Interviewer: An aspartate on a helix of the target, ringed by binder hydroxyls, marks this site. The target is a DUF3630 family protein from Budviciaceae: MAKEIIVCGVSIKVKNSVSIYNQIASLNLDQSFSAIIDYLDEDLLQIEFNNGNIVDIGWYPSFDEQGAFIIHTISDNNWDQPHAKFTTRNSTDLITLLKQSITMASA

The starting binder is a nanobody: QLQLVESGGGLVQAGGSLRLSCTASGSALGLGWFRQGPGKEREFVAYIMIASGSRYYADSVKGRFTISRDNAKNTLYLQMNSLKSEDTAVYYCAAMLVTDTNEVVWGKGTRVTVSS

Computed backbone of the complex, before any changes:
């Protein structure tokens, strides 16, 4: 069963989720990071899948204009050795990398 | 219709180098390499975004592997240097399609074996 979520104004289909935490549905990435910095902390998006995998997006360091989005794909709650980790400041890449991560995690 | 064909795998001694190639015809948002070691799940290795040109690497390969693309030949490369036994895996070319369905197309894979 697929759900639809909005991430930074983009609709994304998510299969096999059991939990979705989403604070960035309407985050406007056309603005500078300084303009939106109050929204940029480590807890932006987290999807837990029925197979136990997790896809997580945070901004690191929290509230730091020089920070970046990090997308983690995690199995077995092993954050020290993620299956994938992407660091980006590029908004188009963020959405594409998230889609890739969801597809891999939901398998 | 996007098709991915890998080549360049083989047996190599630790410390050695290999270059993998993937011919990718068609449109994609990103192209990359994943690998699956014996008894392990498929894991990310390297990725290049078509629009931005940005390159992304797994922490385990940073500084040793380089992803690149030759647009004229529609060919994606993975240059693997300073190879280690833990790099032994089947390497898969992957493409994220230009669609709204979040589809990933996989090649059939090419085997890399690193002997000590």

How do they meet?

Designer: Every structure and binding outcome here is computed, not measured. Numbering runs sequentially along each chain, without an antibody scheme. That aspartate is target Asp93, and it takes hydrogen bonds from binder Ser52, Ser54 and Tyr56. Binder Tyr47 and Met49 lie against the same helix, with Asn102 and Val104 farther along, while Phe44 and Asp59 meet a neighbouring strand.

Interviewer: Does the first trial, D100S/N102D/V104I, leave affinity intact?

Designer: Yes, predicted affinity is about the same, so the start remains the incumbent, our best so far. Binder Asp102 trades hydrogen bonds with target Lys13 and Thr103 for a salt bridge to Lys99. Binder Ile104 extends its contact from target Thr103 to Gln100 and Met104, while binder position 100 stays unengaged. The gains and losses may cancel.

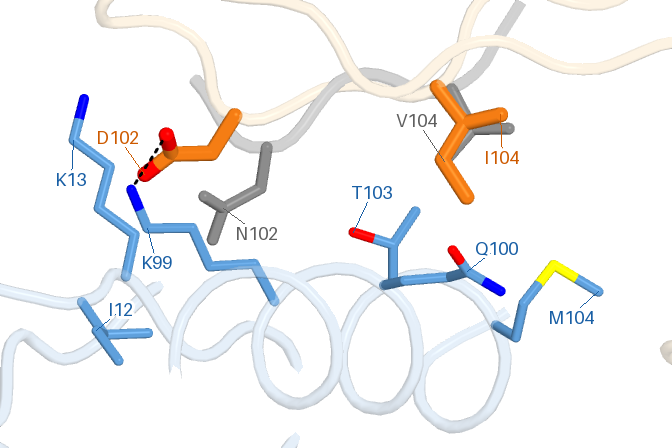
N102D/V104I near target Lys13, Lys99 and Thr103, with old side chains gray, new ones orange and target residues blue. The close-ups each come from a single predicted structure, whose polar contacts are dashed; the discussion ignores those that don't recur across predictions.

Interviewer: Is S52G/Y56Q a favourable change?

Designer: No, it is predicted to be highly unfavourable, with no reliable binding arrangement. It removes two hydroxyls that bond to target Asp93, plus the ring lying against target Phe86 and Leu97. Either edit could be responsible.

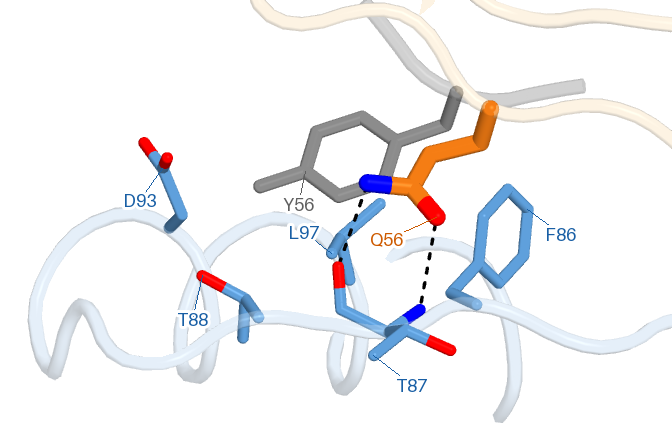
Y56Q beside target Phe86, Thr88, Asp93 and Leu97.

Interviewer: Is the binder improved by S54L/Y56R?

Designer: It appears not; predicted binding is far worse, and no convincing complex forms. Leucine cannot keep binder Ser54's hydrogen bond to target Asp93. Arginine might complement that acid, but it probably suits the greasy surface around binder Tyr56 poorly.

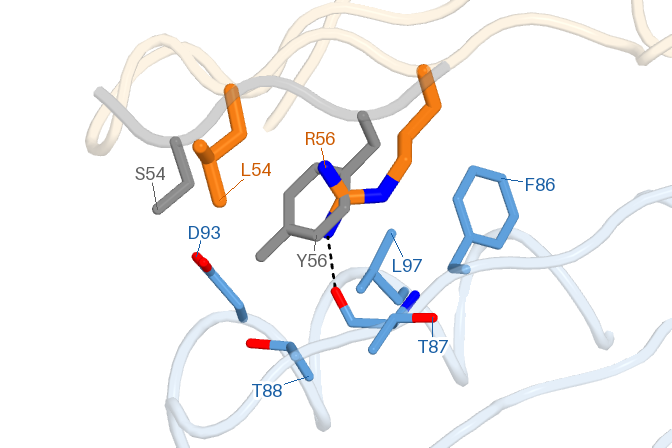
S54L/Y56R beside target Phe86, Asp93 and Leu97.

Interviewer: Does L29I/Y47R bring stronger binding than the incumbent's?

Designer: No, modelled binding weakens sharply, leaving the binder's placement uncertain. Binder Leu29 ordinarily touches target Thr96, while binder Tyr47 covers target Leu97 and hydrogen-bonds to Gln100. Swapping that ring for a charge is the more drastic chemistry, though neither edit is isolated.

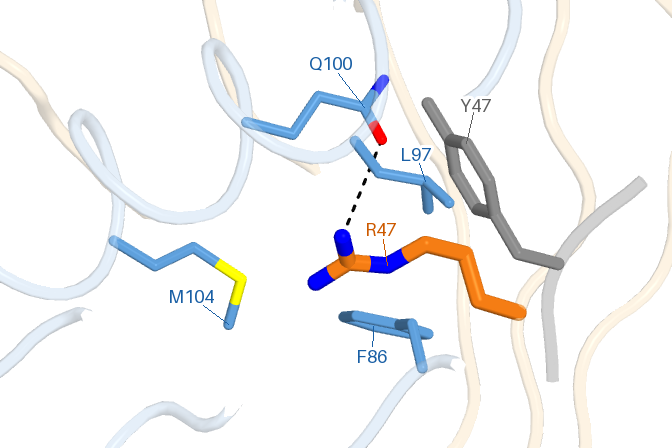
Y47R among target Phe86, Leu97, Gln100 and Met104.

Interviewer: Does the M49V/S52F variant bind less or more avidly?

Designer: Far less avidly, by prediction, and without a dependable structure. Valine shortens the side chain facing target Asp93, Thr96 and Leu97, while phenylalanine replaces a hydroxyl bonded to Asp93 with a bulky ring. This trial alone cannot separate the two.

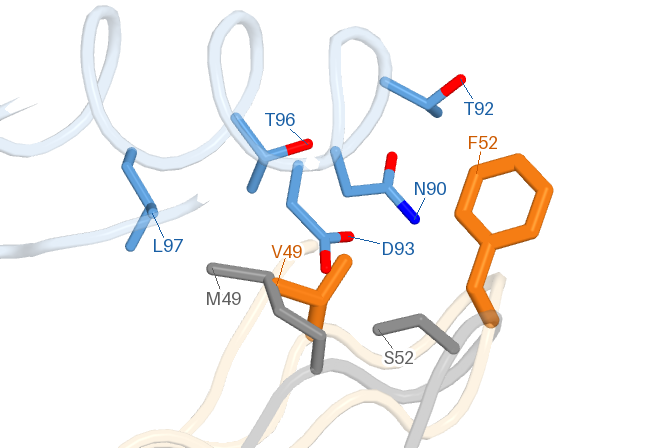
M49V/S52F near target Asn90, Asp93, Thr96 and Leu97.

Interviewer: Does D100T/T101E leave affinity intact?

Designer: Predicted affinity actually increases, and this becomes the incumbent. Neither binder position had a steady contact, but Glu101 now forms a salt bridge with Lys13 on a target strand. That pairing is the likely gain, although binder Thr100 could contribute indirectly.

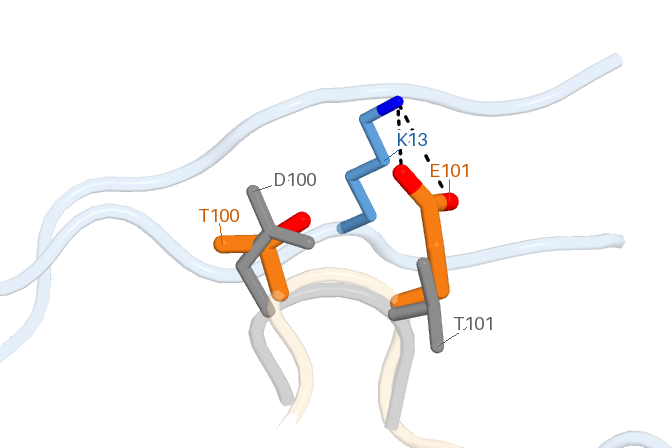
D100T/T101E beside target Lys13.

Interviewer: Is L29Q/S52H favourable for binding?

Designer: It is predicted to be neutral, so the incumbent stays. Binder Gln29 only grazes target Thr96 and Lys99, much as leucine grazed Thr96. Binder His52 keeps the hydrogen bond to target Asp93, suggesting that a larger residue is acceptable if it supplies that bond.

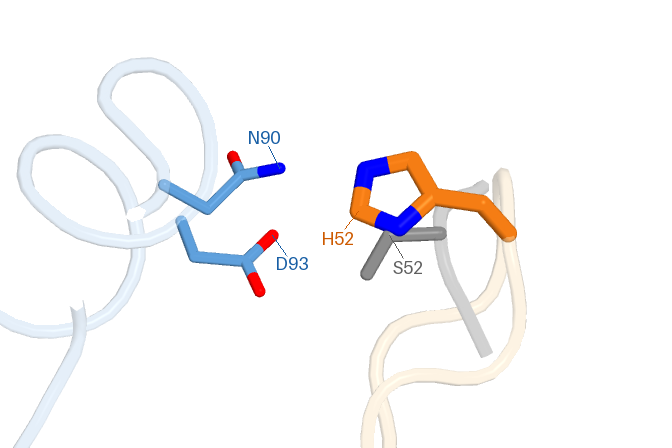
S52H beside target Asn90 and Asp93.

Interviewer: Does Y56N/N102Q/V104S improve the binder?

Designer: Apparently not; computed binding worsens greatly, with no trustworthy fit. Asparagine lacks binder Tyr56's broad ring and its reach toward target Thr88 and Asp93. Serine offers target Thr103 less surface than valine, while binder Gln102 retains an amide. The blame cannot be divided from this trial.

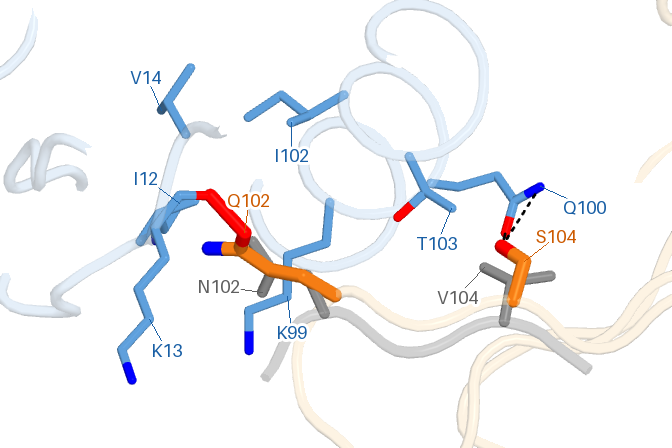
N102Q/V104S near target Lys13, Lys99, Gln100 and Thr103.

Interviewer: Does V104Q strengthen binding?

Designer: No, predicted binding weakens. Binder Gln104 still touches target Thr103 and adds a hydrogen bond to Gln100, but elsewhere binder Glu41 and Phe44 lose their bonds to target His83. The new bond may come at the cost of how the nanobody sits.

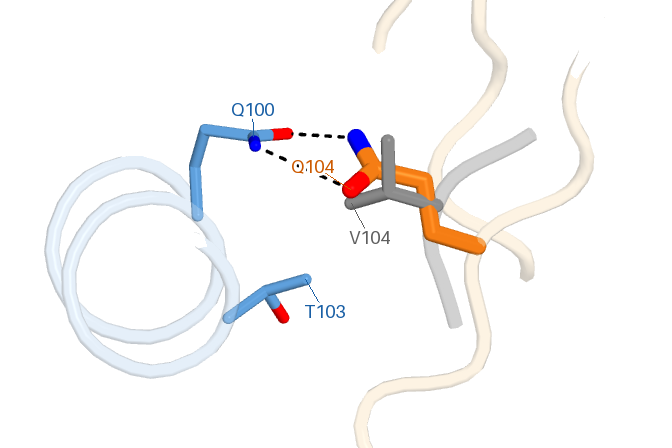
V104Q beside target Gln100 and Thr103.

Interviewer: With N102Q alone, is binding less or more avid?

Designer: About equally avid in the prediction, so Asn102 stays in the binder. The longer amide preserves the hydrogen bond to target Lys13's backbone and the contact with Lys99, and its own backbone still bonds to Thr103. An added backbone bond from binder Glu101 to target Lys99 brings no evident benefit.

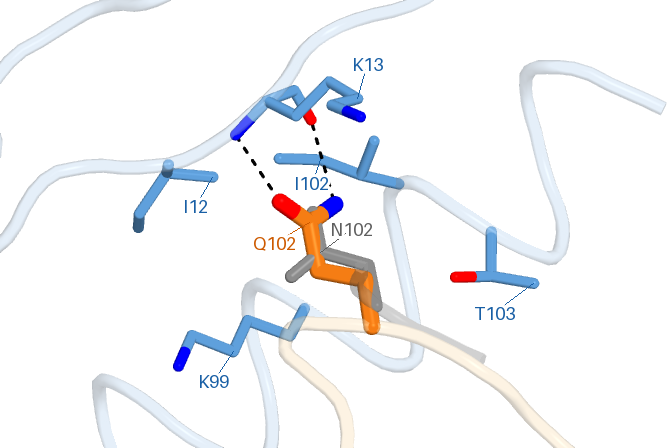
N102Q among target Lys13, Lys99 and Thr103.

Interviewer: Does affinity survive L29Q/Y47T/M49Y?

Designer: No, predicted affinity drops steeply, and the complex is unresolved. Threonine probably cannot cover target Leu97 and reach Gln100 as binder Tyr47 does, and a tyrosine at binder position 49 may crowd the helix. L29Q was tolerated alongside S52H, making it a weaker suspect.

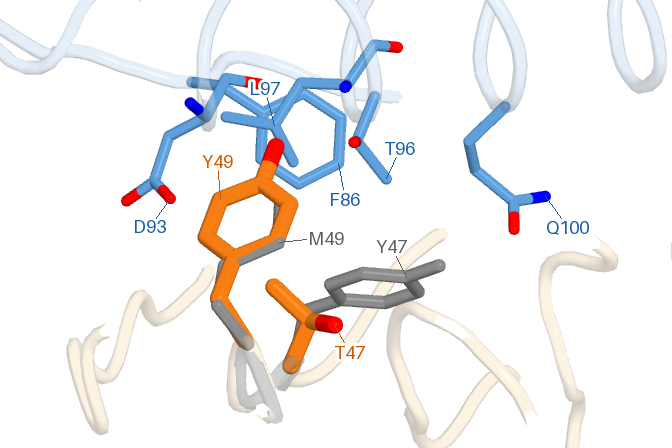
Y47T/M49Y, laid onto the earlier design's pose, near target Asp93, Leu97 and Gln100.

Interviewer: Would you call Y56R/E101R favourable?

Designer: No, strongly unfavourable as modelled, with no credible docking. The binder gives up Tyr56's ring and hydroxyl, and the acid paired with target Lys13 becomes a positive charge that could repel it. Both edits plausibly hurt.

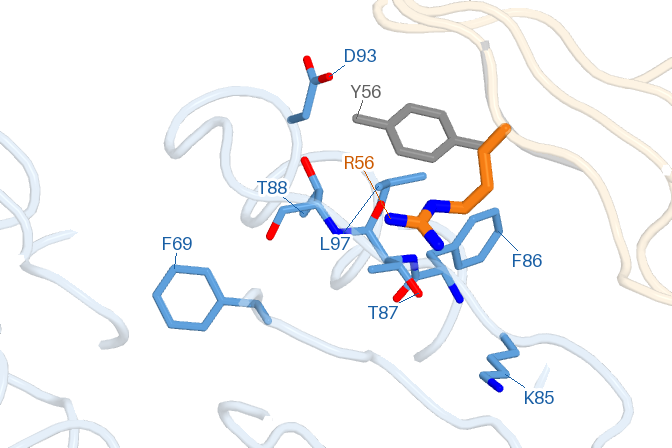
Y56R, laid onto the earlier design's pose, near target Phe86, Asp93 and Leu97.

Interviewer: Is the binder improved by Y56W?

Designer: It appears not; predicted binding worsens. Tryptophan still rests against target Phe86, Asp93 and Leu97, but bonds to Thr87's backbone instead of Thr88 and Asp93. Binder Asp59 also loses its salt bridge to target Lys85. A bigger ring seems no substitute for tyrosine's geometry.

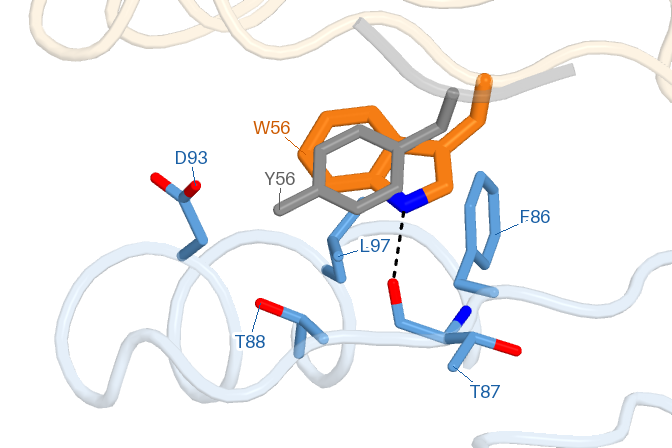
Y56W among target Phe86, Thr87, Asp93 and Leu97.

Interviewer: Does Y56F give stronger binding than the incumbent's?

Designer: No, computed binding weakens. Phenylalanine keeps the packing against target Phe86, Thr88, Asp93 and Leu97, losing only the hydrogen bonds to Thr88 and Asp93. Since the residues differ by a single hydroxyl, this is good evidence that the hydroxyl itself matters.

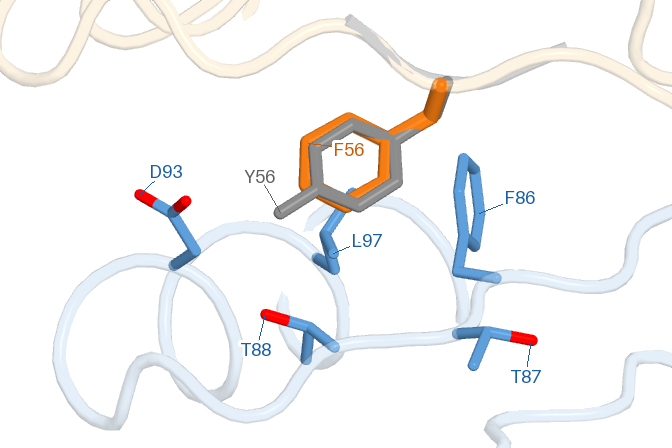
Y56F among target Phe86, Thr88, Asp93 and Leu97.

Interviewer: Does the S52L variant bind less or more avidly?

Designer: Much less avidly, the prediction says, and it finds no settled position. Leucine puts a nonpolar group where serine bonded to target Asp93. Given that histidine was tolerated, the missing hydrogen bond is a likelier cause than size alone.

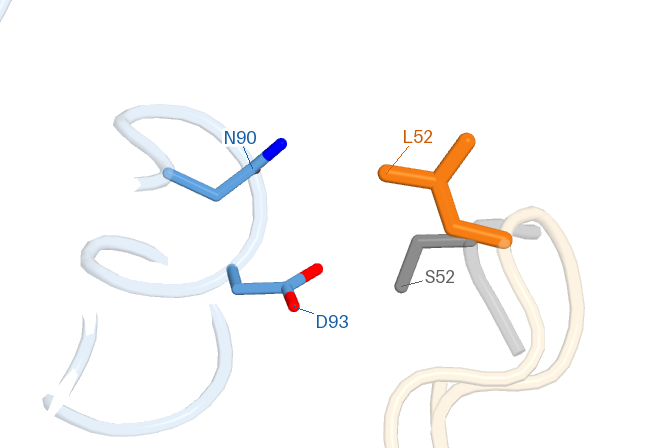
S52L beside target Asn90 and Asp93.

Interviewer: Does L31M/M96L/T100D leave affinity unchanged?

Designer: No, predicted affinity rises, and all three edits enter the incumbent. Binder Leu96 lies against target Thr96 and Lys99, where methionine met Lys99 and Gln100. The binder's restored Asp100 brushes target Lys13, and its Met31 makes no steady contact. Binder Tyr47 also gains contact with target Phe86. The fit may be snugger, but no single edit earns the credit.

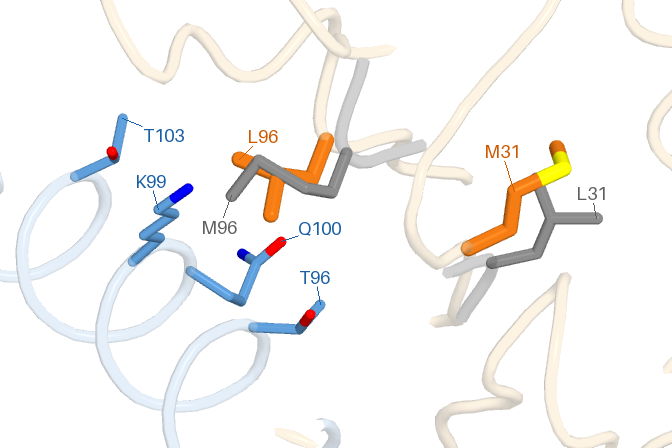
L31M/M96L with target Thr96, Lys99, Gln100 and Thr103.

Interviewer: Is M49V by itself a favourable change?

Designer: Yes, it is predicted to be favourable and is carried forward. Valine touches target Asp93, Thr96 and Leu97 just as methionine did, so the contacts do not explain the gain. A compact, less flexible side chain may fit more easily. This also points to S52F as the likelier problem in M49V/S52F.

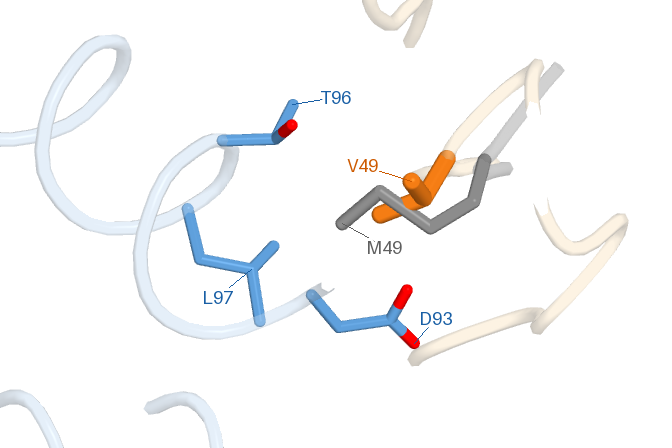
M49V against target Asp93, Thr96 and Leu97.

Interviewer: Does Y47S/N102W make a better binder?

Designer: It appears not; modelled binding is far worse. Binder Ser47 only skims target Phe86 and Gln100, losing the Leu97 contact and the Gln100 hydrogen bond. Binder Trp102 spreads over target Ile12, Lys13, Lys99 and Ile102 but forfeits asparagine's hydrogen bonds. Binder Phe34 and Phe44 lose contacts too, suggesting a wider loosening.

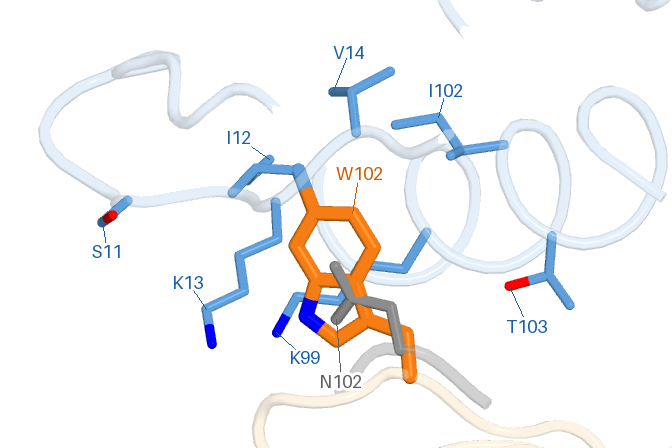
N102W among target Ile12, Lys13, Lys99 and Ile102.

Interviewer: Does Y56K bring about stronger binding?

Designer: No, predicted binding weakens. Lysine lies along target Phe86 and Leu97 and bonds to Thr87's backbone, but loses Thr88 and Asp93. Despite the opposite charges, no salt bridge to Asp93 appears.

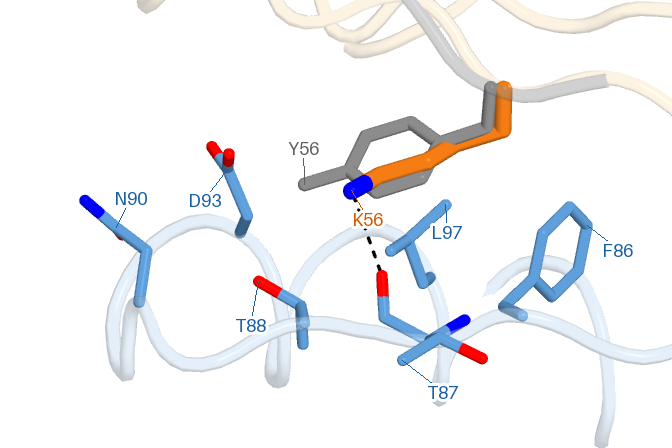
Y56K among target Phe86, Thr87, Asp93 and Leu97.

Interviewer: Which design ranks highest overall?

Designer: The one differing from the start by L31M/M49V/M96L/T101E. It is predicted to bind far better than the start, with a confidently modelled interface: QLQLVESGGGLVQAGGSLRLSCTASGSALGMGWFRQGPGKEREFVAYIVIASGSRYYADSVKGRFTISRDNAKNTLYLQMNSLKSEDTAVYYCAALLVTDENEVVWGKGTRVTVSS

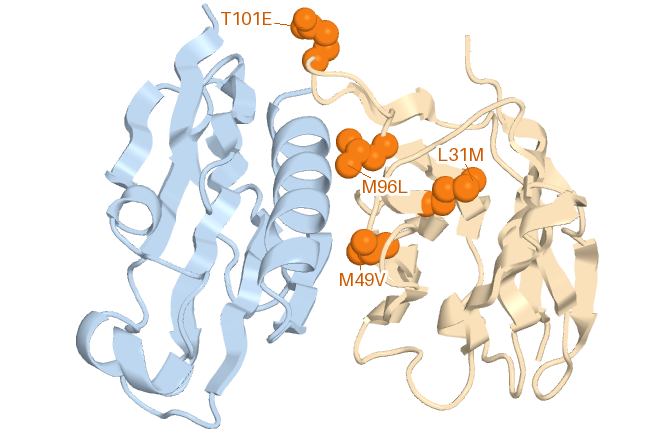
The final complex, with the target pale blue, the binder pale orange and side chains that differ from the start as orange spheres.

Interviewer: What does this target want from a binder?

Designer: The predictions favour hydrogen-bond donors around target Asp93 and aromatic cover over Phe86 and Leu97. Binder Tyr56 supplies both, and phenylalanine, tryptophan and lysine each fall short. Binder Ser52 and Ser54 complete the set of donors; histidine appears acceptable at 52, whereas leucine does not. Every variant lacking binder Tyr47 fares far worse, though each carries other edits too.

Along the target helix, they favour valine at binder position 49 and, as part of a combined change, leucine at 96. Toward target Lys13 they favour an acid at binder 101, also introduced in combination, while 102 accepts asparagine or glutamine. Binder 104 does better with valine than glutamine.

Binder Phe34, Phe44 and Asp59 provide supporting contacts, though no trial edits them. The things to avoid are stripping donors from target Asp93, replacing either binder Tyr47 or Tyr56, and gaining a local contact at the expense of those along the target's His83 strand.